# Side-chain chemistry at a nanobody interface with limonene-1,2-epoxide hydrolase

This site on limonene-1,2-epoxide hydrolase from Actinomycetota poses a problem of mixed chemistry. Proline, tryptophan and leucine offer nonpolar surface, but they lie among hydroxyl groups, acids and arginines, so a binder must cover the one without stranding the others. All structures and outcomes here come from computation, with every statement about binding resting on a prediction rather than a measurement.

Target sequence: MASASDNEQLVRDMLSAWERRDSRFILEHLTEDAVYHAVPLRPVIGKAALTPWVTSFEDVAPGRLEVRNQVAGGDVVMNERTDHITIEGTEVSLAICAVFEIEEGRIRAWREYFDLAGLRASLP

Starting nanobody: QVQLQESGGGLVQAGGSLRLSCAASGNTLSTYAFGWYRQAPGKEREFVAAITSTGRQYYADSVKGRFTISRDNAKNTVYLQMNSLKPEDTAVYYCASFLGLYWGQGTQVTVSS

Backbone model:
């Protein structure tokens, strides 16, 4: 049984893997039925649907995911971050609050809350 | 701000072919990743195919070998060539930016036996 400390470390490792474009690590730590949900948008359901999405970031310049706060309790981890990333050719700094639900060392749900209207206004 | 418009849907007999188009306006297509999704009545919207800004192509297992995604940056258009169509391919097909920031209105594809 994974501890809250183990779950907290998993989330940090996942964010680090995103920064390194390590798609294999990311995919290995998602459950088969994992749901990624940028909450203002439609969710992406299942690892099969997520795979091309995850691997497409190998084609994009590395970003930096700056964690301000992270807390864990039980199988849930939450963090507050600023993501310094490139979206459609534009560099943005996006404030995110995220929730991760973890099942036996793999992420089953990954929800991200952010200001979609603000993001769209910053894109060309 | 990108606007997406699908076209090319219709009625076709099983074994036939259709070519869907997704015209993008607003920004230059070359900086966008795009995907095709479909939704049959009573079912969840499902991934069909994606093409990245660098041209890498991805397909759902159910369409591999039958569907081909491509892009023409000069025309700001993404295409889905659908061959060997089956009745189970019947759905509304949606073009979307890869992250779901923009969606088209959808185009109906109906495959009759």
């Amino acid at each position: 049984m994974a501890s809250a400390s183990d779950n907290e470390q998993l989330v940090r490792d996942m964010l680090s893997a995103w920064e390194r474009r390590d798609s294999r690590f990311i995919l290995e730590h998602l459950t088969e039925d994992a749901v990624y949900h940028a909450v203002p948008l439609r969710p992406v359901i299942g690892k099969a649907a997520l795979t091309p999405w995850v691997t497409s970031f190998e084609d994009v310049a590395p970003g930096r995911l700056e964690v301000r706060n992270q807390v864990a309790g039980g199988d849930v981890v939450m963090n507050e971050r600023t993501d310094h990333i490139t979206i459609e050719g534009t560099e943005v700094s996006l404030a995110i609050c995220a929730v991760f639900e973890i099942e036996e060392g793999r992420i089953r749900a990954w929800r991200e809350y952010f200001d979609l209207a603000g993001l769209r206004a910053s894109l060309p | 701000q990108v606007q997406l418009q699908e076209s090319g849907g219709g009625l076709v007999q099983a074994g036939g072919s259709l070519r869907l188009s997704c015209a993008a306006s607003g920004n230059t297509l070359s900086t966008y990743a795009f995907g095709w999704y479909r939704q049959a009545p009573g079912k969840e919207r499902e991934f069909v195919a994606a093409i990245t800004s660098t041209g890498r192509q991805y397909y759902a297992d159910s369409v591999k070998g039958r569907f081909t995604i491509s892009r023409d940056n000069a025309k700001n258009t993404v295409y889905l060539q659908m061959n060997s169509l089956k009745p189970e391919d019947t759905a509304v097909y949606y073009c979307a930016s890869f992250l779901g920031l923009y969606w088209g209105q959808g185009t109906q594809v109906t495959v009759s036996s």

Numbering is sequential along each chain and follows no antibody scheme. All mutations are in the binder.

## 1. Positions 52, 99, 101 and 102

The first mutant changes Thr52 to Pro, Leu99 to Gln, Leu101 to Ser and Tyr102 to Phe. In the starting design, Thr52 hydrogen-bonds to target Asp59, Leu99 lies against target Trp53 and Phe57, the Leu101 backbone bonds to target Arg120, and Tyr102 grazes the surface. The mutant is predicted to bind far more weakly. No reliable pose emerges, and no single mutation can be blamed.

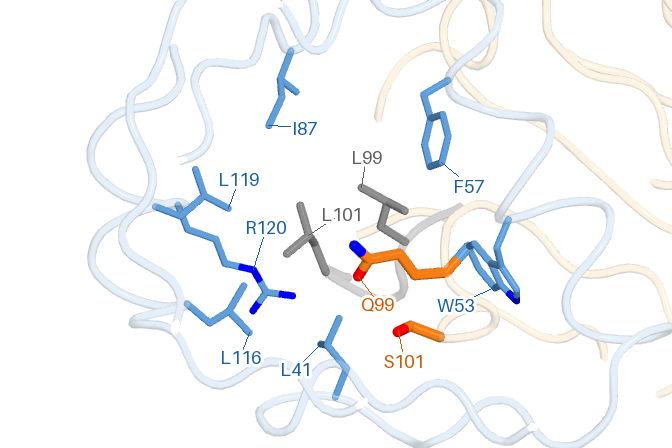
Leu99 to Gln and Leu101 to Ser near target Trp53, Phe57 and Arg120, with old side chains gray, new ones orange and target residues blue. Each close-up shows one of several predicted models, with close polar atoms joined by dashes; the text follows the consensus of the predictions, so the two can differ.

## 2. Positions 27, 56, 58 and 101

Next come Asn27 to Gly, Arg56 to Tyr, Tyr58 to Phe and Leu101 to Phe. The old residues bond, respectively, to the target's Pro124 backbone, Glu58 and Asp59, Thr55, and Arg120. Predicted binding is weaker. The modelled placement is too uncertain to show why.

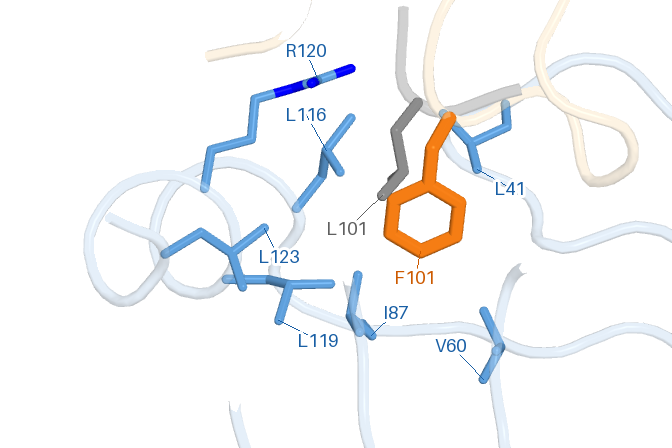
Leu101 to Phe near target Leu41, Leu119 and Arg120.

## 3. Position 101

The lone mutation is Leu101 to Arg, at the CDR3 residue whose backbone bonds to target Arg120. This mutant is expected to bind much more weakly and yields no dependable pose. A long cation may be unwelcome beside the target's own arginine and nearby leucines.

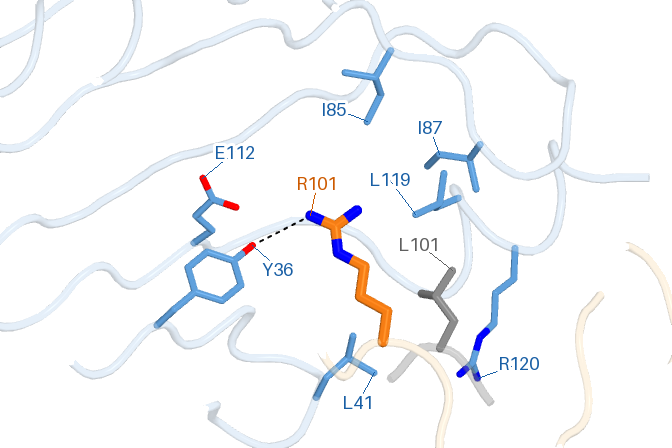
Leu101 to Arg near target Leu41, Ile87 and Arg120.

## 4. Positions 52, 58, 98 and 101

This mutant combines Thr52 to Lys, Tyr58 to His, Phe98 to Ile and Leu101 to Thr. The first three residues contact the target stretch from Pro52 to Asp59, and the last reaches target Arg120. The prediction is for far weaker binding. Without a trustworthy pose, the cause stays open.

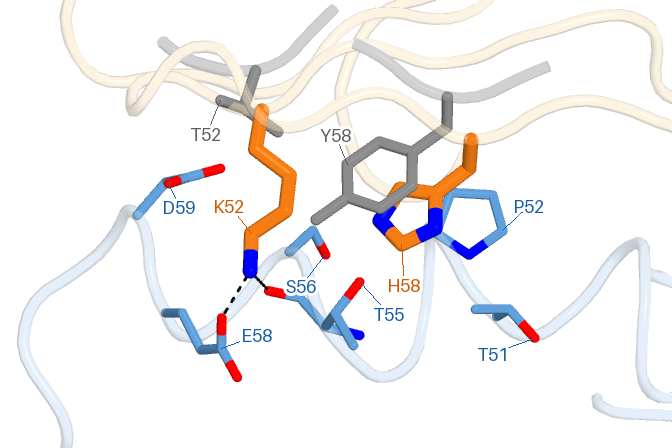
Thr52 to Lys and Tyr58 to His near target Pro52, Thr55 and Asp59.

## 5. Positions 32, 97, 101 and 102

The mutations are Tyr32 to Trp, Ser97 to Asp, Leu101 to Glu and Tyr102 to Trp. Tyr32 rests on target Glu88, which Ser97 and Tyr102 only brush, while Leu101 bonds to target Arg120. Binding is predicted to be much weaker, and the starting design stays in place. The pose is unresolved, though added acids might be repelled by target Glu88.

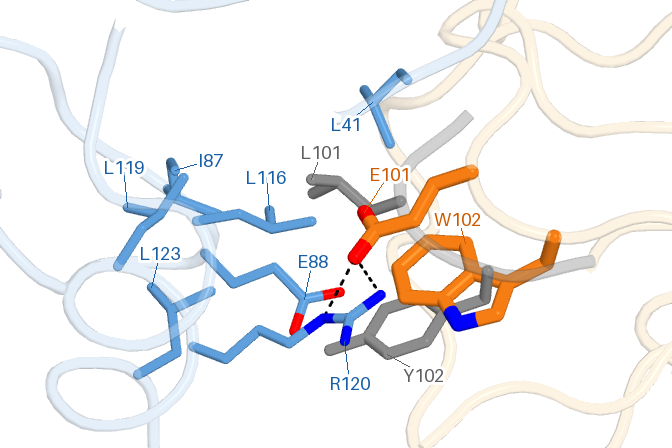
Leu101 to Glu and Tyr102 to Trp near target Glu88, Arg120 and Leu123.

## 6. Positions 54 and 58

CDR2 receives Thr54 to Lys and Tyr58 to Phe. Thr54 hydrogen-bonds to target Asp59, while Tyr58 covers target Pro52 and Thr55 and bonds to the latter. The mutant is predicted to bind more tightly and becomes the best design so far. Both hydrogen bonds disappear, but Lys54 lies against the aspartate and Phe58 also reaches target Thr51. Favorable charge or broader packing could be responsible.

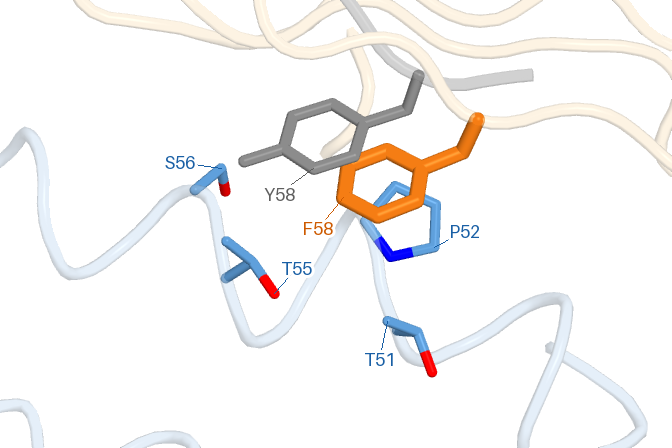
Tyr58 to Phe beside target Thr51, Pro52 and Thr55.

## 7. Position 98

Here the mutation is Phe98 to Leu, at a CDR3 residue seated on target Pro52 and Trp53. Tighter binding is predicted, so the leucine is carried forward. It keeps the same partners. The contacts do not explain the gain, although a smaller, flexible side chain may fit these rings more comfortably.

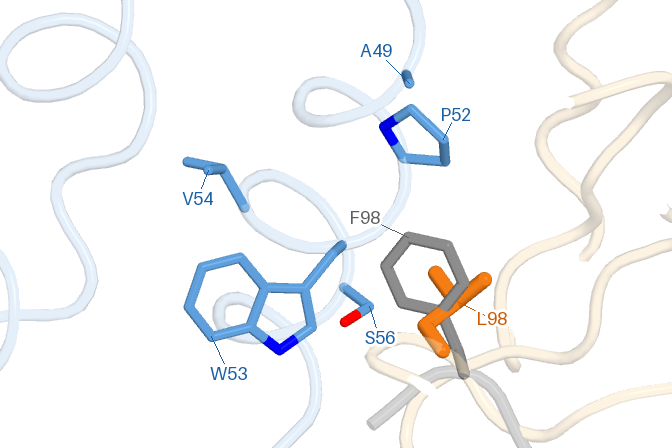
Phe98 to Leu beside target Pro52 and Trp53.

## 8. Position 58

Phe58 to Leu replaces the ring that spans target Thr51, Pro52 and Thr55. Compared with the best design so far, the mutant is predicted to bind more weakly. Leu58 meets target Pro52 and Ser56 but leaves both threonines, and binder Phe47, Ala50 and Leu99 also lose packing. A flat ring probably seats the binder better on this helix.

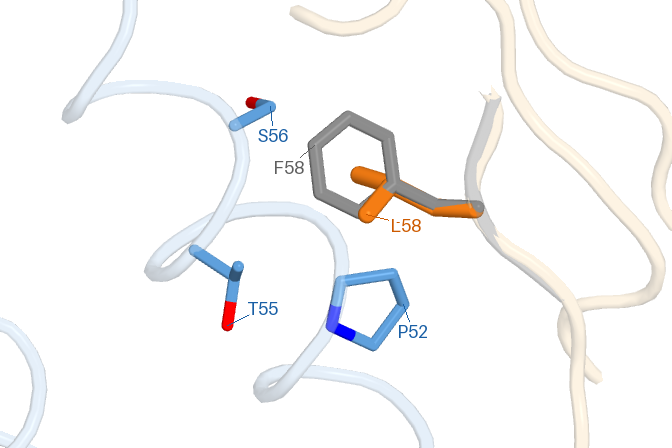
Phe58 to Leu near target Pro52, Thr55 and Ser56, with the old binder laid onto the new pose.

## 9. Position 98

Leu98 to Val shortens the side chain resting on target Pro52 and Trp53. The calculation points to weaker binding. Val98 touches target Phe57 instead, suggesting that it lacks the reach to cover the original pair.

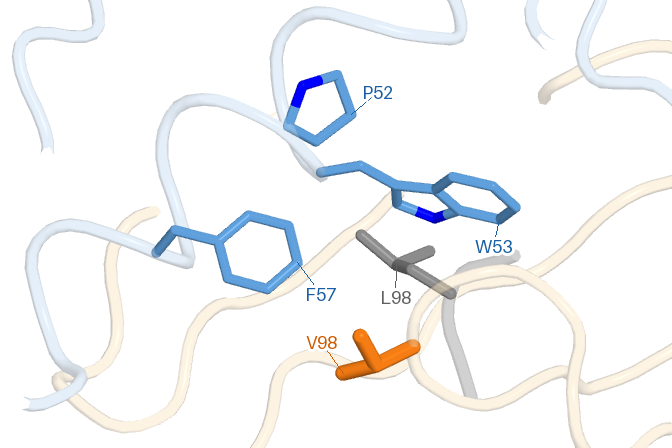
Leu98 to Val near target Pro52, Trp53 and Phe57.

## 10. Positions 58 and 98

Phe58 to Gln and Leu98 to Gly alter two residues that flank target Pro52. The pair is predicted to bind far more weakly. Gln58 only skims the helix and Gly98 makes no lasting contact. Losing nonpolar cover is the likely cause, though each mutation's share is unknown.

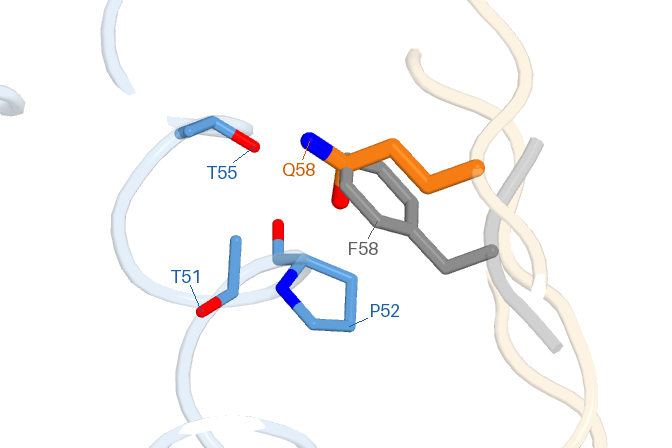
Phe58 to Gln near target Thr51, Pro52 and Thr55.

## 11. Position 99

Leu99 to Asn puts a small amide where leucine contacts target Trp53. This mutant is predicted to bind much more tightly and is now the best design so far. Asn99 itself hardly meets the target, but binder Tyr32 gains a hydrogen bond to target Glu88 and binder Phe47 reaches target Ala48. The benefit may be indirect, with the smaller residue letting its surroundings settle.

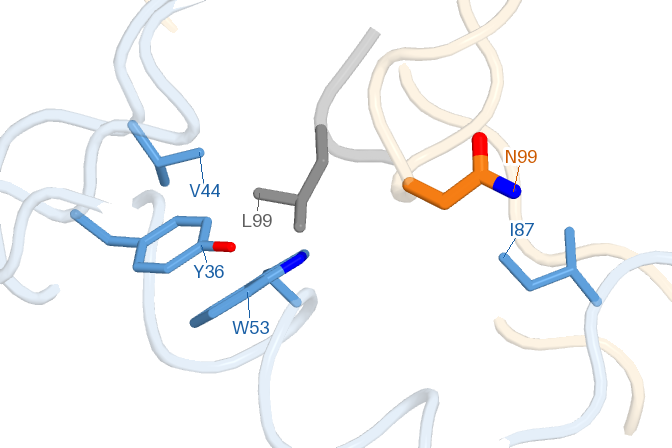
Leu99 to Asn near target Val44, Trp53 and Ile87.

## 12. Positions 27, 53, 54 and 98

This mutant carries Asn27 to Tyr, Ser53 to Thr, Lys54 to Leu and Leu98 to Tyr. Asn27 grazes target Glu88, Ser53 and Lys54 contact target Asp59, and Leu98 sits on target Pro52 and Trp53. Far weaker binding is expected. Every new residue touches the target, yet binder Gln1 loses its bonds to target Arg120 and Pro124, and binder Tyr32 its bond to target Glu88. Added bulk may shift the binder.

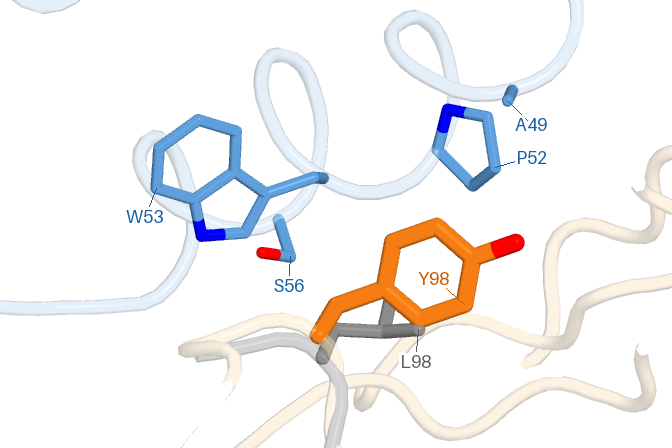
Leu98 to Tyr beside target Pro52 and Trp53.

## 13. Positions 29, 53, 56 and 100

The mutations are Leu29 to Phe, Ser53 to Ile, Arg56 to Lys and Gly100 to Tyr. Leu29 has no stable contact, Ser53 bonds to target Asp59, Arg56 leans on target Thr55, and Gly100 brushes target Leu41. The mutant is predicted to bind more tightly, and all four are carried forward. Tyr100 covers target Arg42, Pro43 and Val44, Ile53 bonds to the aspartate through its backbone, and binder Gln1 and Thr28 gain bonds to target Glu88. The newly covered surface plausibly helps, but no mutation is isolated.

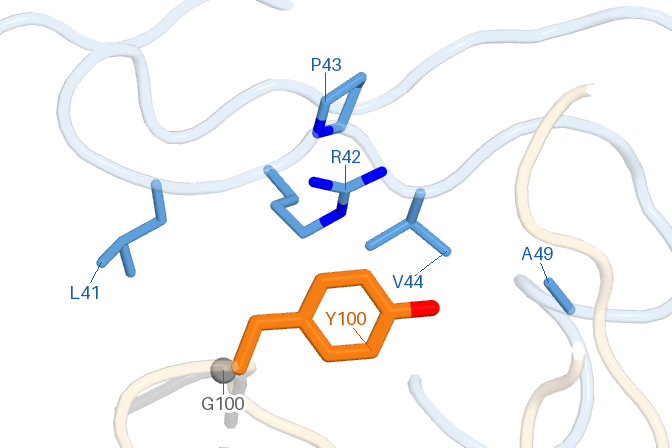
Gly100 to Tyr beside target Arg42, Pro43 and Val44.

## 14. Position 52

Thr52 to His replaces a residue that touches target Ser56 and hydrogen-bonds to target Asp59. Predicted binding is essentially unchanged, and threonine stays. His52 bonds to target Thr55 and the helix backbone, but the bonds from binder positions 52 and 54 to the aspartate go. Gains and losses seem to cancel.

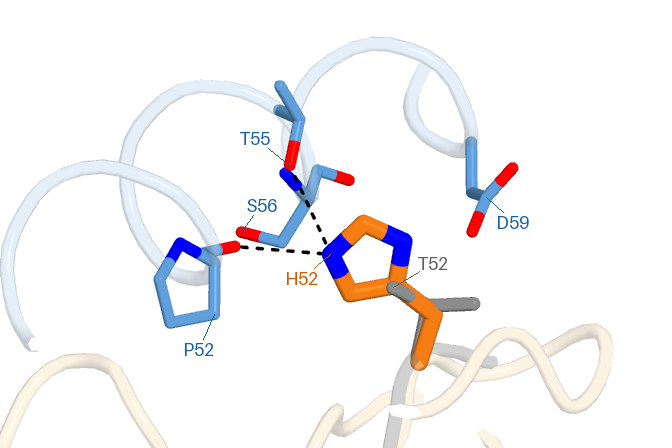
Thr52 to His near target Thr55, Ser56 and Asp59.

## 15. Positions 32, 54, 58 and 101

Tyr32 to Leu, Lys54 to Thr, Phe58 to Leu and Leu101 to Val are made together. The old residues contact, respectively, target Glu88, Asp59, Thr51 through Thr55, and Leu41 and Arg120. This combination is predicted to bind much more weakly. Leu32 cannot hydrogen-bond to the glutamate, Leu58 misses target Thr51, and Val101 scarcely reaches its partners. These losses probably outweigh new polar contacts from binder Thr54 and Lys56.

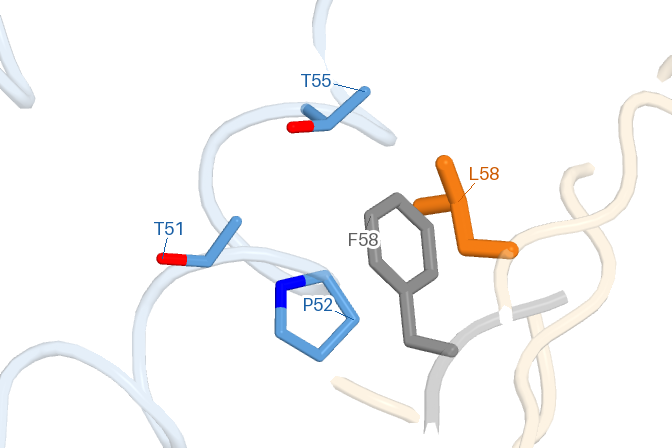
Phe58 to Leu near target Thr51, Pro52 and Thr55.

## 16. Position 102

Tyr102 to Leu replaces a ring that now lies on target Glu88 and hydrogen-bonds to it. The result is weaker predicted binding. Leu102 makes no persistent contact, and binder Gln1 loses contacts with target Glu88, Leu123 and Pro124. The tyrosine may both hold the acid and brace the binder's N-terminus.

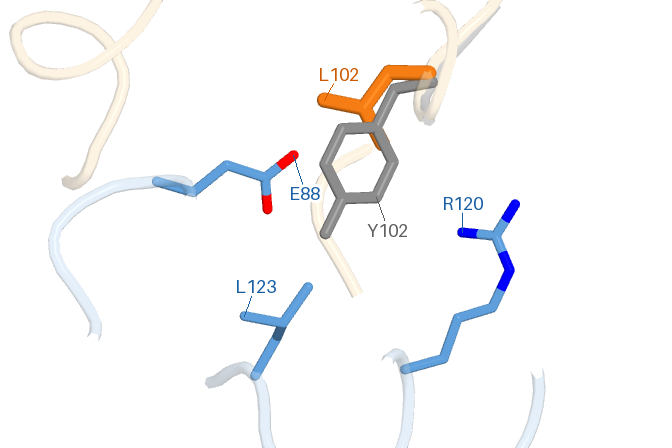
Tyr102 to Leu near target Glu88, Arg120 and Leu123.

## 17. Positions 99 and 100

This mutant pairs Asn99 to Leu with Tyr100 to Phe. Asn99 lightly touches target Leu41 and Trp53, and Tyr100 covers target Arg42 through Val44. It is predicted to bind more weakly. Phe100 keeps the tyrosine's partners and Leu99 returns to the tryptophan, while binder Leu101 loses target Leu41. Mutant 11 makes the leucine the likelier cause, though the missing hydroxyl may contribute.

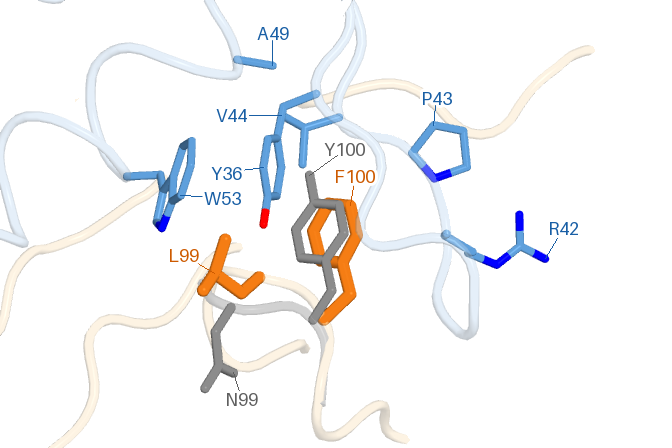
Asn99 to Leu and Tyr100 to Phe near target Arg42, Pro43, Val44 and Trp53.

## What the target favors

The best design overall is mutant 13, which includes the mutations from mutants 6, 7 and 11. Its modelled interface is confident, and it is predicted to bind far more tightly than the starting nanobody.

Final sequence: QVQLQESGGGLVQAGGSLRLSCAASGNTFSTYAFGWYRQAPGKEREFVAAITIKGKQFYADSVKGRFTISRDNAKNTVYLQMNSLKPEDTAVYYCASLNYLYWGQGTQVTVSS

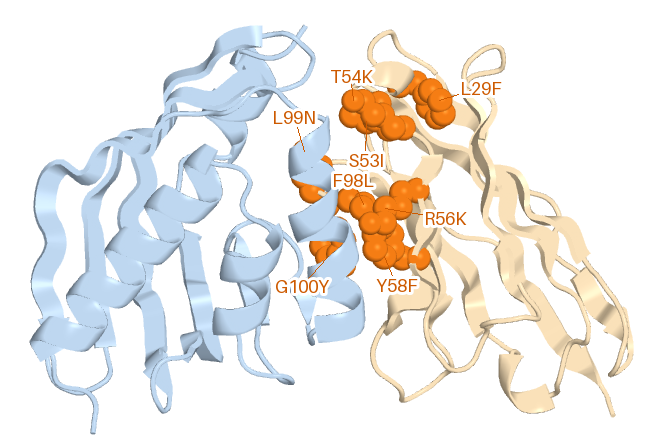
The whole final complex, with the target pale blue, the binder pale orange and side chains that differ from the start as orange spheres.

The predictions favor well-fitted nonpolar cover around target Pro52, with an aromatic ring at binder position 58 and leucine at 98, supported by framework Phe47. At binder position 99, small polar asparagine is preferred to leucine despite making less contact.

The acids are best met by hydrogen-bond donors. Binder Thr52 and the backbone at 53 and 54 serve target Asp59, while binder Gln1, Thr28, Tyr32 and Tyr102 surround target Glu88. Binder Tyr100 covers target Arg42 through Val44, though its separate contribution is untested, and binder Leu101 links target Leu41 and Arg120.

The predictions argue against leucine at binder positions 58 and 102, shortening 98 to valine, and arginine at 101. Every mutant that replaces Leu101 fares worse, although most carry other mutations too.